Engineer: The target is metallothionein: MSDQQCECHRCIAEQKLGQQVGSMWLPLSSTRMILCPVCGCKRCPKASDHDLACTDSNERGQPGSIYQ

The starting nanobody, numbered sequentially along its chain, is: EVQLLESGGGLVQPGGSLRLSCAASGFTVDNDDMSWVRQAPGKGPEWVSGISDDDGTTYYADSVQGRFTISRDNSKNTLYLQMNSLRAEDTAVYYCARMRDSYYYPPFSVSEIKSRGQGTLVTVSS

This is the structural model for those sequences.
Amino acid sequence: MSDQQCECHRCIAEQKLGQQVGSMWLPLSSTRMILCPVCGCKRCPKASDHDLACTDSNERGQPGSIYQ
Amino acid sequence: EVQLLESGGGLVQPGGSLRLSCAASGFTVDNDDMSWVRQAPGKGPEWVSGISDDDGTTYYADSVQGRFTISRDNSKNTLYLQMNSLRAEDTAVYYCARMRDSYYYPPFSVSEIKSRGQGTLVTVSS
Repeated sequence: MSDQQCECHRCIAEQKLGQQVGSMWLPLSSTRMILCPVCGCKRCPKASDHDLACTDSNERGQPGSIYQ
Repeated sequence: EVQLLESGGGLVQPGGSLRLSCAASGFTVDNDDMSWVRQAPGKGPEWVSGISDDDGTTYYADSVQGRFTISRDNSKNTLYLQMNSLRAEDTAVYYCARMRDSYYYPPFSVSEIKSRGQGTLVTVSS
């Protein structure tokens, strides 16, 4: 199944998701928190990259998570 | 399993002070936004104060601003609420709460509670 609707951090960067406000480009991640669609945790690896498994955890330093 | 255990409540005169503690287990307290929520007898829950999981920015309801201070000690995995200049209307059961992440920061509302403890009673009486 396609992940074309995905708003994880990888997709934001690769697909340049966001909005134009006047002359300024605002990436989606600057206008709202990016959350795992399964568990709702921002630090879950799946919130960083949709191809990673949900861990149901907000611990820092999870493999694949952008949060250290 | 996640557990939150509040302590430090008691009977205090108006103008007095108390320090509440919340011992956390099953997660590290700086992994989630954390809050204190209170519920007065016969009333619904009220958000009191919160601390951000990222930079430790603190937030307060207008009713407690300047009188209460939230803090955490990551080495003891413990959240605190220092309550000064207590008033009769501060009488309530106080709960330590672990907050969900929210699309719009900060997520400090009673509807965003992921888990909470059983509470500690604070009574402010002349």

Analyst: All structures and outcomes here are computed predictions rather than measurements, and real binding may differ.

Engineer: In the binder's CDR3, Glu112 has no stable contact with the target. Does E112N weaken binding?

Analyst: No, it is predicted to strengthen it, and E112N is carried forward. Asn112 makes no lasting contact either, so the contacts don't explain the gain.

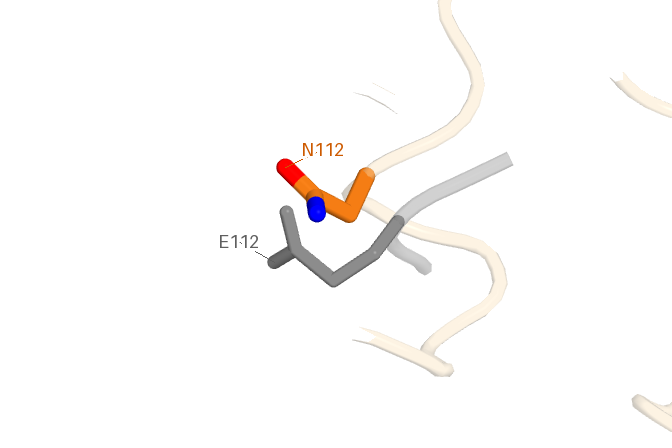
The E112N site, with no target residue near enough to draw; close-ups show the old side chain in gray, the new one in orange and target residues in blue. Throughout, dashed lines are the polar contacts of just the one model drawn; some don't hold up in repeat predictions, and the text doesn't count them.

Engineer: CDR3's Lys114 forms a salt bridge with target Asp56. Does K114I give better affinity than the best design so far has?

Analyst: No, poorer predicted affinity. Ile114 has no stable target contact, although binder Asn31 gains a backbone hydrogen bond to target Asn58. Losing the charge pair is the likely cost, and Lys114 stays.

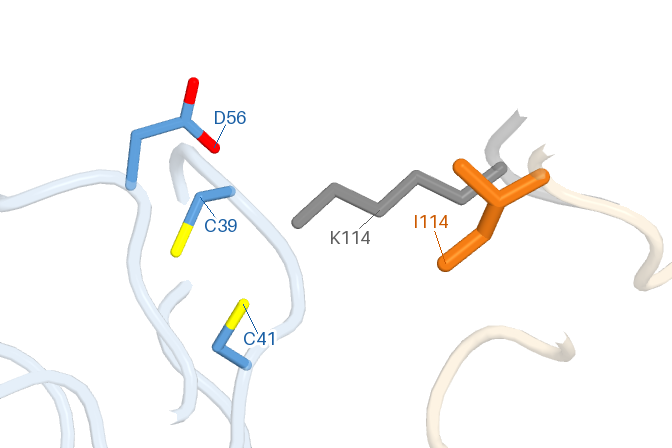
K114I with target Cys39, Cys41 and Asp56.

Engineer: In CDR3, Asp101 rests against target Leu35 and Lys42, forms a salt bridge with Lys42, and hydrogen-bonds to that lysine's backbone and to Asn58. Its neighbor Ser102 only grazes target Met33 and Leu35. Is the binder improved by D101E with S102F?

Analyst: It appears not; predicted binding worsens greatly. The variant cannot be placed reliably on the target. A longer acid might disturb the polar network, or the ring might not fit, but the two effects can't be separated here.

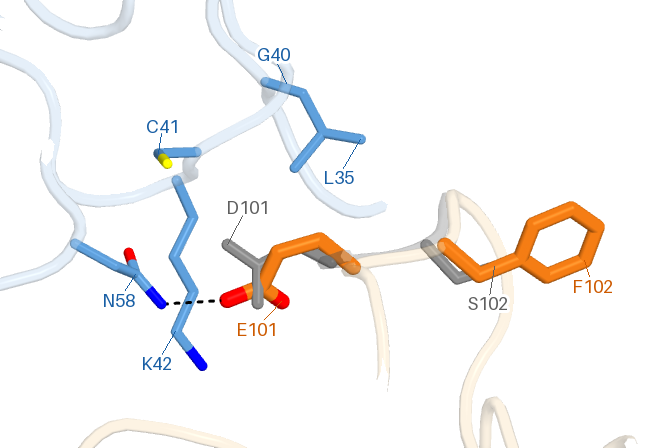
D101E and S102F with target Leu35, Lys42 and Asn58.

Engineer: Thr28 in CDR1 just brushes target Glu59. T28N would impair recognition of the target. True?

Analyst: Not true; predicted recognition stays steady. Asn28 hydrogen-bonds to Glu59, but that bond may only replace one with water. Thr28 is retained.

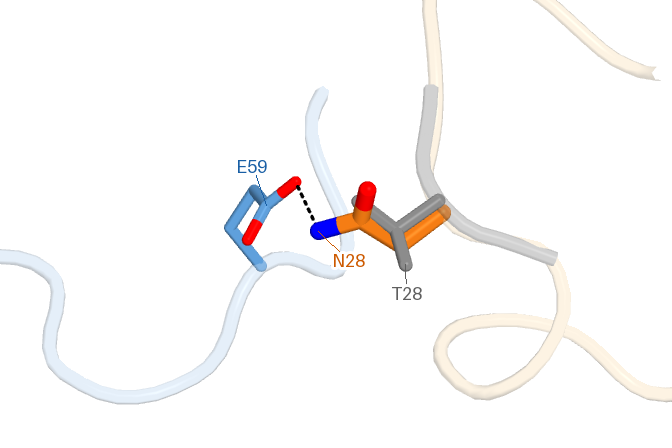
T28N with target Glu59.

Engineer: Asp54 in CDR2 has marginal contact with target Arg60. Does D54E weaken binding?

Analyst: No, modelled binding looks unaffected. The longer Glu54 forms a salt bridge with target Arg43, whose benefit may be offset by restraining a more flexible side chain. Asp54 stays.

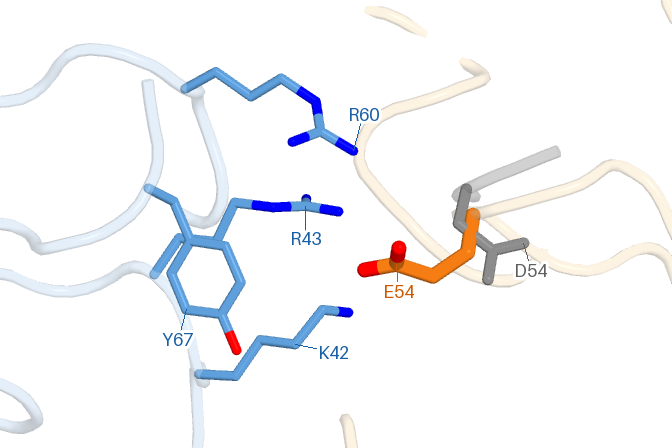
D54E with target Lys42, Arg43, Arg60 and Tyr67.

Engineer: Back at binder Asp101, which contacts target Leu35, Lys42 and Asn58, does D101W give better affinity than the best design so far has?

Analyst: No, far poorer predicted affinity, and no dependable bound arrangement emerges. Tryptophan is bulky and uncharged, so it probably cannot reproduce the compact acid's bonds around Lys42.

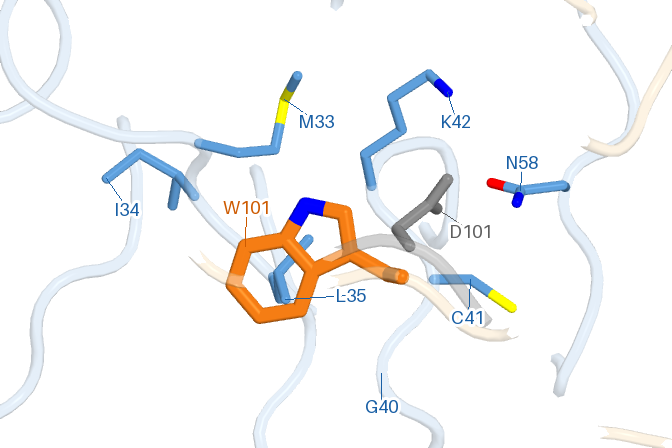
The D101W variant laid onto the earlier design's pose, with target residues including Leu35, Lys42 and Asn58.

Engineer: Binder Ser102 lightly contacts target Met33 and Leu35. Is the binder improved by S102Y alone?

Analyst: It appears not; computed binding worsens sharply, and the binder's position becomes uncertain. A large ring may not fit at this point in the loop. That makes the earlier S102F suspect too, without clearing D101E.

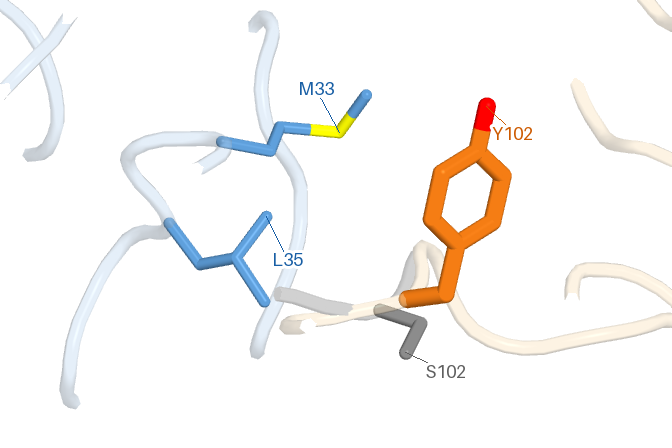
S102Y with target Met33 and Leu35.

Engineer: Asp53 in CDR2 forms salt bridges with target Lys42 and Arg43. D53E would impair recognition. True?

Analyst: True, recognition is predicted to suffer. Glu53 keeps both bridges, but contacts shift elsewhere. Binder Arg98 gains a salt bridge and a hydrogen bond with target Asp56, and binder Asp101 gains a backbone bond with target Gly40. Meanwhile, Asp101 loses its salt bridge to Lys42, and binder Asn31 loses its backbone hydrogen bond to Arg43. The extra methylene seems to nudge the interface into a less favorable arrangement.

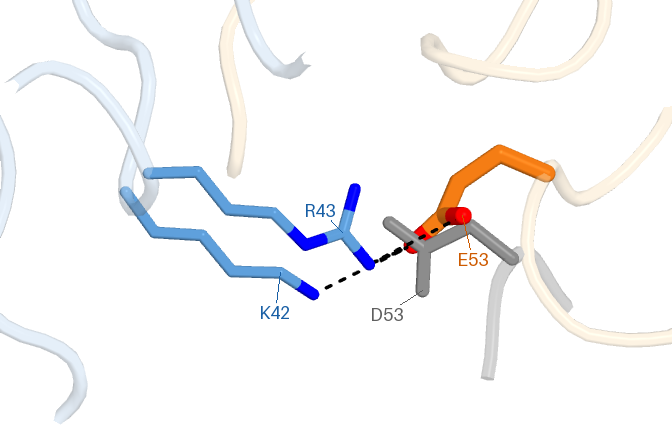
D53E with target Lys42 and Arg43.

Engineer: Binder Ser102 still sits at the edge of target Met33 and Leu35. Does S102V weaken binding?

Analyst: No, it is predicted to strengthen it greatly, and S102V joins E112N in the best design so far. Val102 also only skims those residues, while binder Thr28 gains hydrogen bonds to target Glu59, one involving the backbone. The local contacts don't explain so large a gain. Small, beta-branched valine favors an extended backbone and may steady the loop for its neighbors.

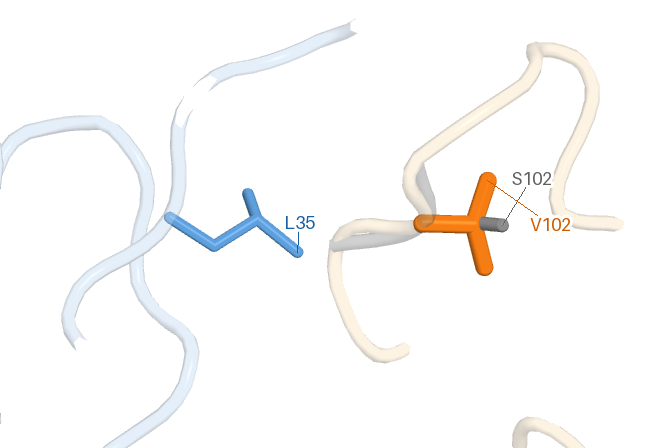
S102V with target Leu35.

Engineer: Asp32 in CDR1 hydrogen-bonds to target Asn58, and binder Asp53 pairs with target Lys42 and Arg43. Do D32L and D53G together give better affinity than the best design so far has?

Analyst: No, much poorer expected affinity, with no trustworthy placement on the target. Removing two acids near a basic patch may be responsible, but this variant alone can't say which replacement matters.

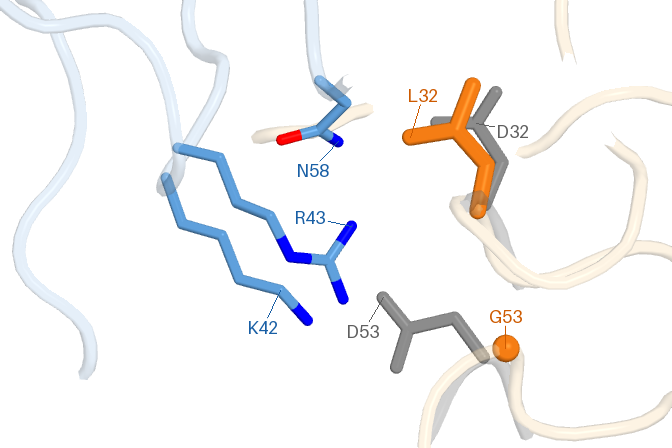
The variant with D32L and D53G laid onto the earlier design's pose, with target Lys42, Arg43 and Asn58.

Engineer: With Val102 in place, binder Thr28 now hydrogen-bonds to target Glu59. Is this binder improved by T28N?

Analyst: It appears not; predicted binding is essentially unchanged. Asn28 keeps a hydrogen bond to Glu59 but lacks the backbone one. Either small polar residue seems adequate, and Thr28 stays.

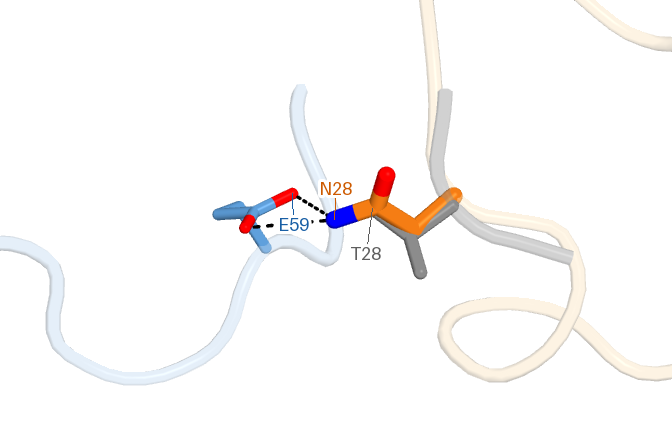
T28N beside target Glu59.

Engineer: Binder Asp101 retains its contacts with target Leu35, Lys42 and Asn58. D101K would impair recognition. True?

Analyst: True, predicted recognition is severely impaired, and no reliable complex results. The replacement puts a positive charge where an acid pairs with Lys42, probably turning attraction into repulsion.

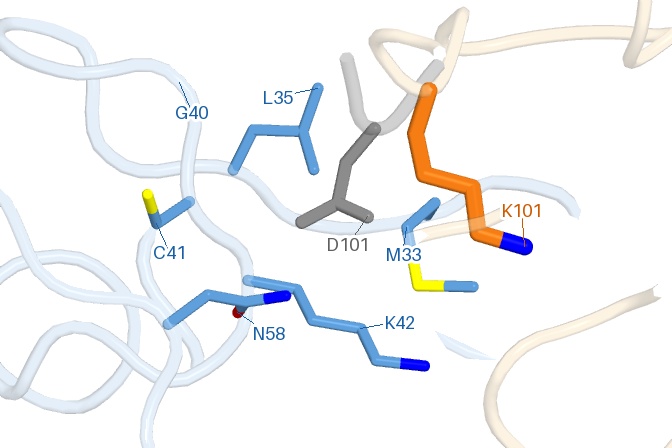
D101K with target residues including Leu35, Lys42 and Asn58.

Engineer: Binder Asp32 has its hydrogen bond to target Asn58. Does D32L on its own weaken binding?

Analyst: No, modelled binding looks unaffected, and Asp32 stays. Leu32 lies against Asn58 instead. Binder Asn31 loses its contact with Asn58, and binder Asp101 loses its salt bridge to target Lys42, so that bridge alone seems not to be decisive. This tolerance points to D53G as the likelier cause of the paired variant's decline.

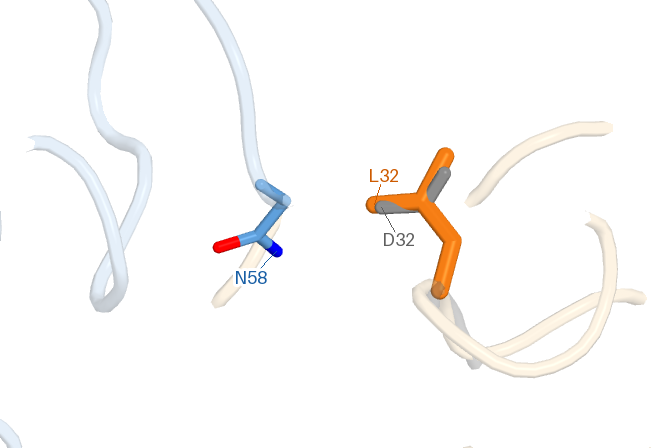
D32L with target Asn58.

Engineer: Tyr104 in CDR3 leans against target Arg32. Does Y104G give better affinity than the best design so far has?

Analyst: No, far poorer predicted affinity. Gly104 has no persistent target contact, and a new contact between binder Asp101 and target Met33 doesn't compensate. An aromatic ring offers arginine a broad surface; glycine removes it and may also loosen the loop.

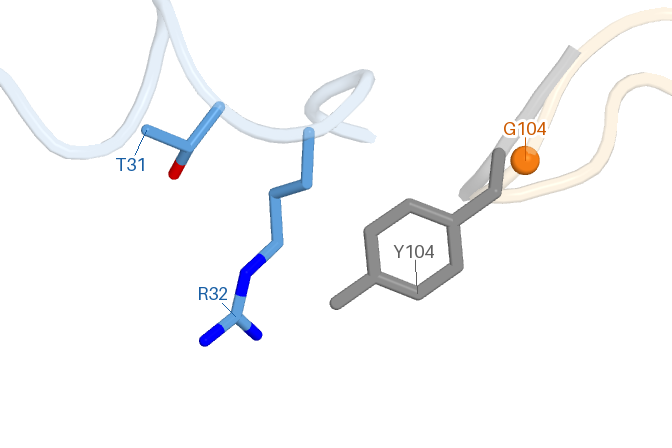
Y104G with target Thr31 and Arg32.

Engineer: Binder Val102 makes only glancing contact with target Met33 and Leu35. Is the binder improved by V102M?

Analyst: It appears not; computed binding worsens greatly. Met102 has the same faint contacts, so they don't explain the loss. Methionine is hydrophobic too, but long and flexible, which suggests that valine's compact, branched shape is what counts.

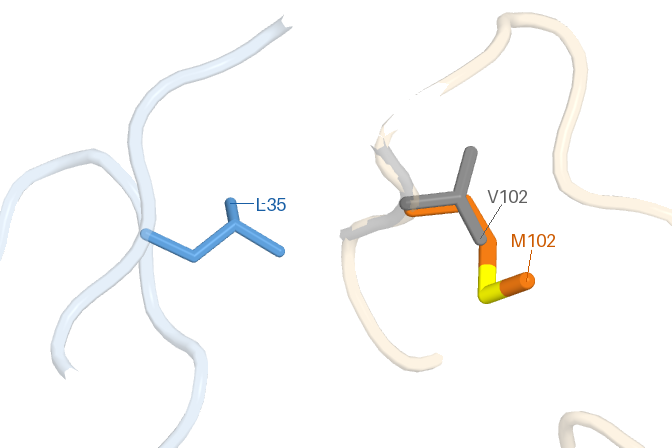
V102M with target Leu35.

Engineer: Binder Asp53 bridges to target Lys42 and Arg43. D53F would impair recognition. True?

Analyst: True, and the predicted loss is large. Phe53 rests against Lys42, but both salt bridges disappear, as does the contact between binder Asn31 and target Asn58. Nonpolar contact apparently cannot replace a short acid at this basic patch.

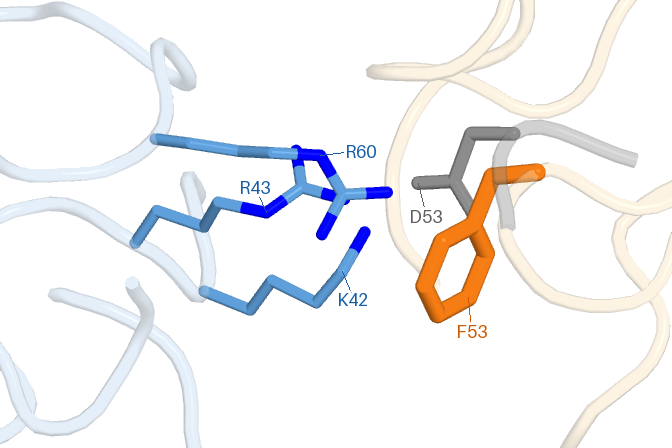
D53F with target Lys42, Arg43 and Arg60.

Engineer: Ser52 in CDR2 has no stable target contact. Tyr103 in CDR3 nestles against target Arg32 and Leu35 and shares a backbone-to-backbone hydrogen bond with Met33. Do S52N and Y103F together weaken binding?

Analyst: No, they are predicted to strengthen it, and both are carried forward. Asn52 has no lasting target contact, and Phe103 keeps the tyrosine's contacts, so the hydroxyl looks dispensable. Target Arg60 gains a salt bridge with binder Asp30 and backbone hydrogen bonds with binder Asp30 and Asp53. The loops may settle more favorably around Arg60, but neither replacement can be credited alone.

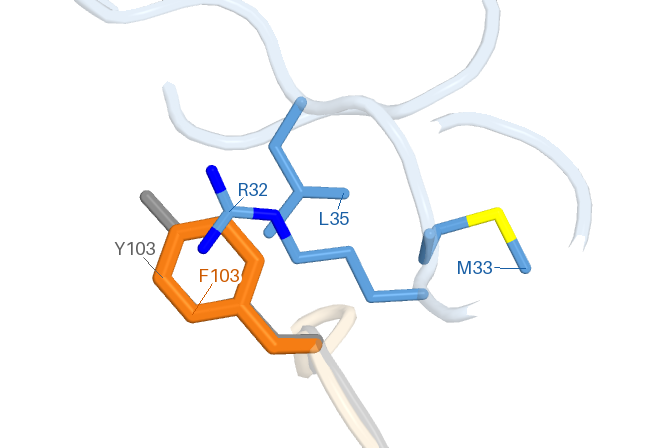
Y103F with target Arg32, Met33 and Leu35.

Engineer: Binder Asp101 still touches target Leu35 and bonds with Lys42 and Asn58. Does D101Q give better affinity than the best design so far has?

Analyst: No, far poorer predicted affinity. Gln101 still contacts Leu35 and Lys42 and bonds to the lysine's backbone, but loses the salt bridge and the Asn58 hydrogen bond. New hydrogen bonds from binder Asn31 to target Asn58, Glu59 and Arg60 don't make up for it. Aspartate's short reach and charge probably matter together.

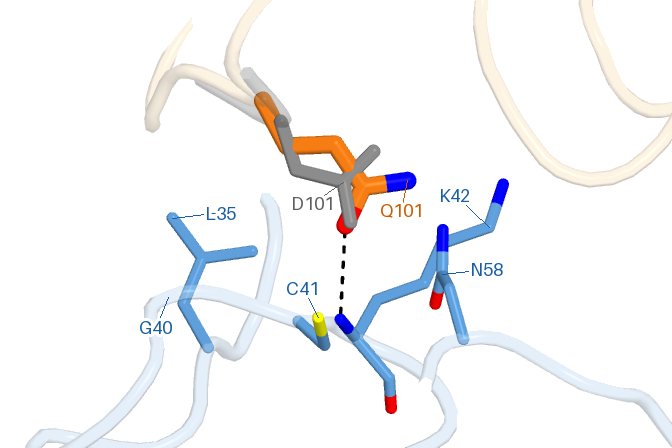
D101Q with target Leu35, Gly40, Cys41, Lys42 and Asn58.

Engineer: Which design is best overall?

Analyst: The one carrying S52N, S102V, Y103F and E112N. It is predicted to bind far better than the starting design, with a confidently modelled interface. Its sequence is: EVQLLESGGGLVQPGGSLRLSCAASGFTVDNDDMSWVRQAPGKGPEWVSGINDDDGTTYYADSVQGRFTISRDNSKNTLYLQMNSLRAEDTAVYYCARMRDVFYYPPFSVSNIKSRGQGTLVTVSS

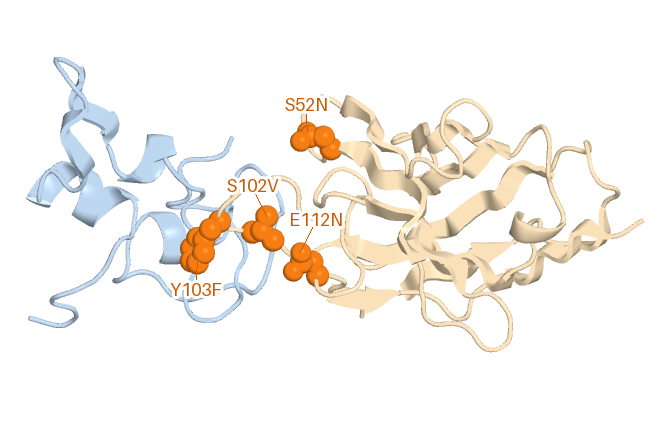
The whole final complex, with the target in pale blue, the binder in pale orange and side chains that differ from the start as orange spheres.

Engineer: What does this target want from a binder?

Analyst: The predictions favor short acids facing its basic loop residues: binder Asp53 against target Lys42 and Arg43, and binder Asp101 against target Lys42 and Asn58. In the final design, binder Asp30 and Asp54 also pair with target Arg60, while binder Asn31 contacts target Arg43, Asn58 and Glu59.

In CDR3, they favor compact valine at 102, followed by aromatic rings at 103 and 104 against target Arg32, with residue 103 also meeting target Leu35 and the backbone of Met33. Asparagine is preferred to glutamate at 112, and lysine to isoleucine at 114. There is some freedom at binder positions 28, 32 and 54, which accept asparagine, leucine and glutamate, respectively.

They argue against lengthening or neutralizing the acids at 53 and 101, reversing the charge at 101, placing a long or bulky side chain at 102, or stripping the ring from 104.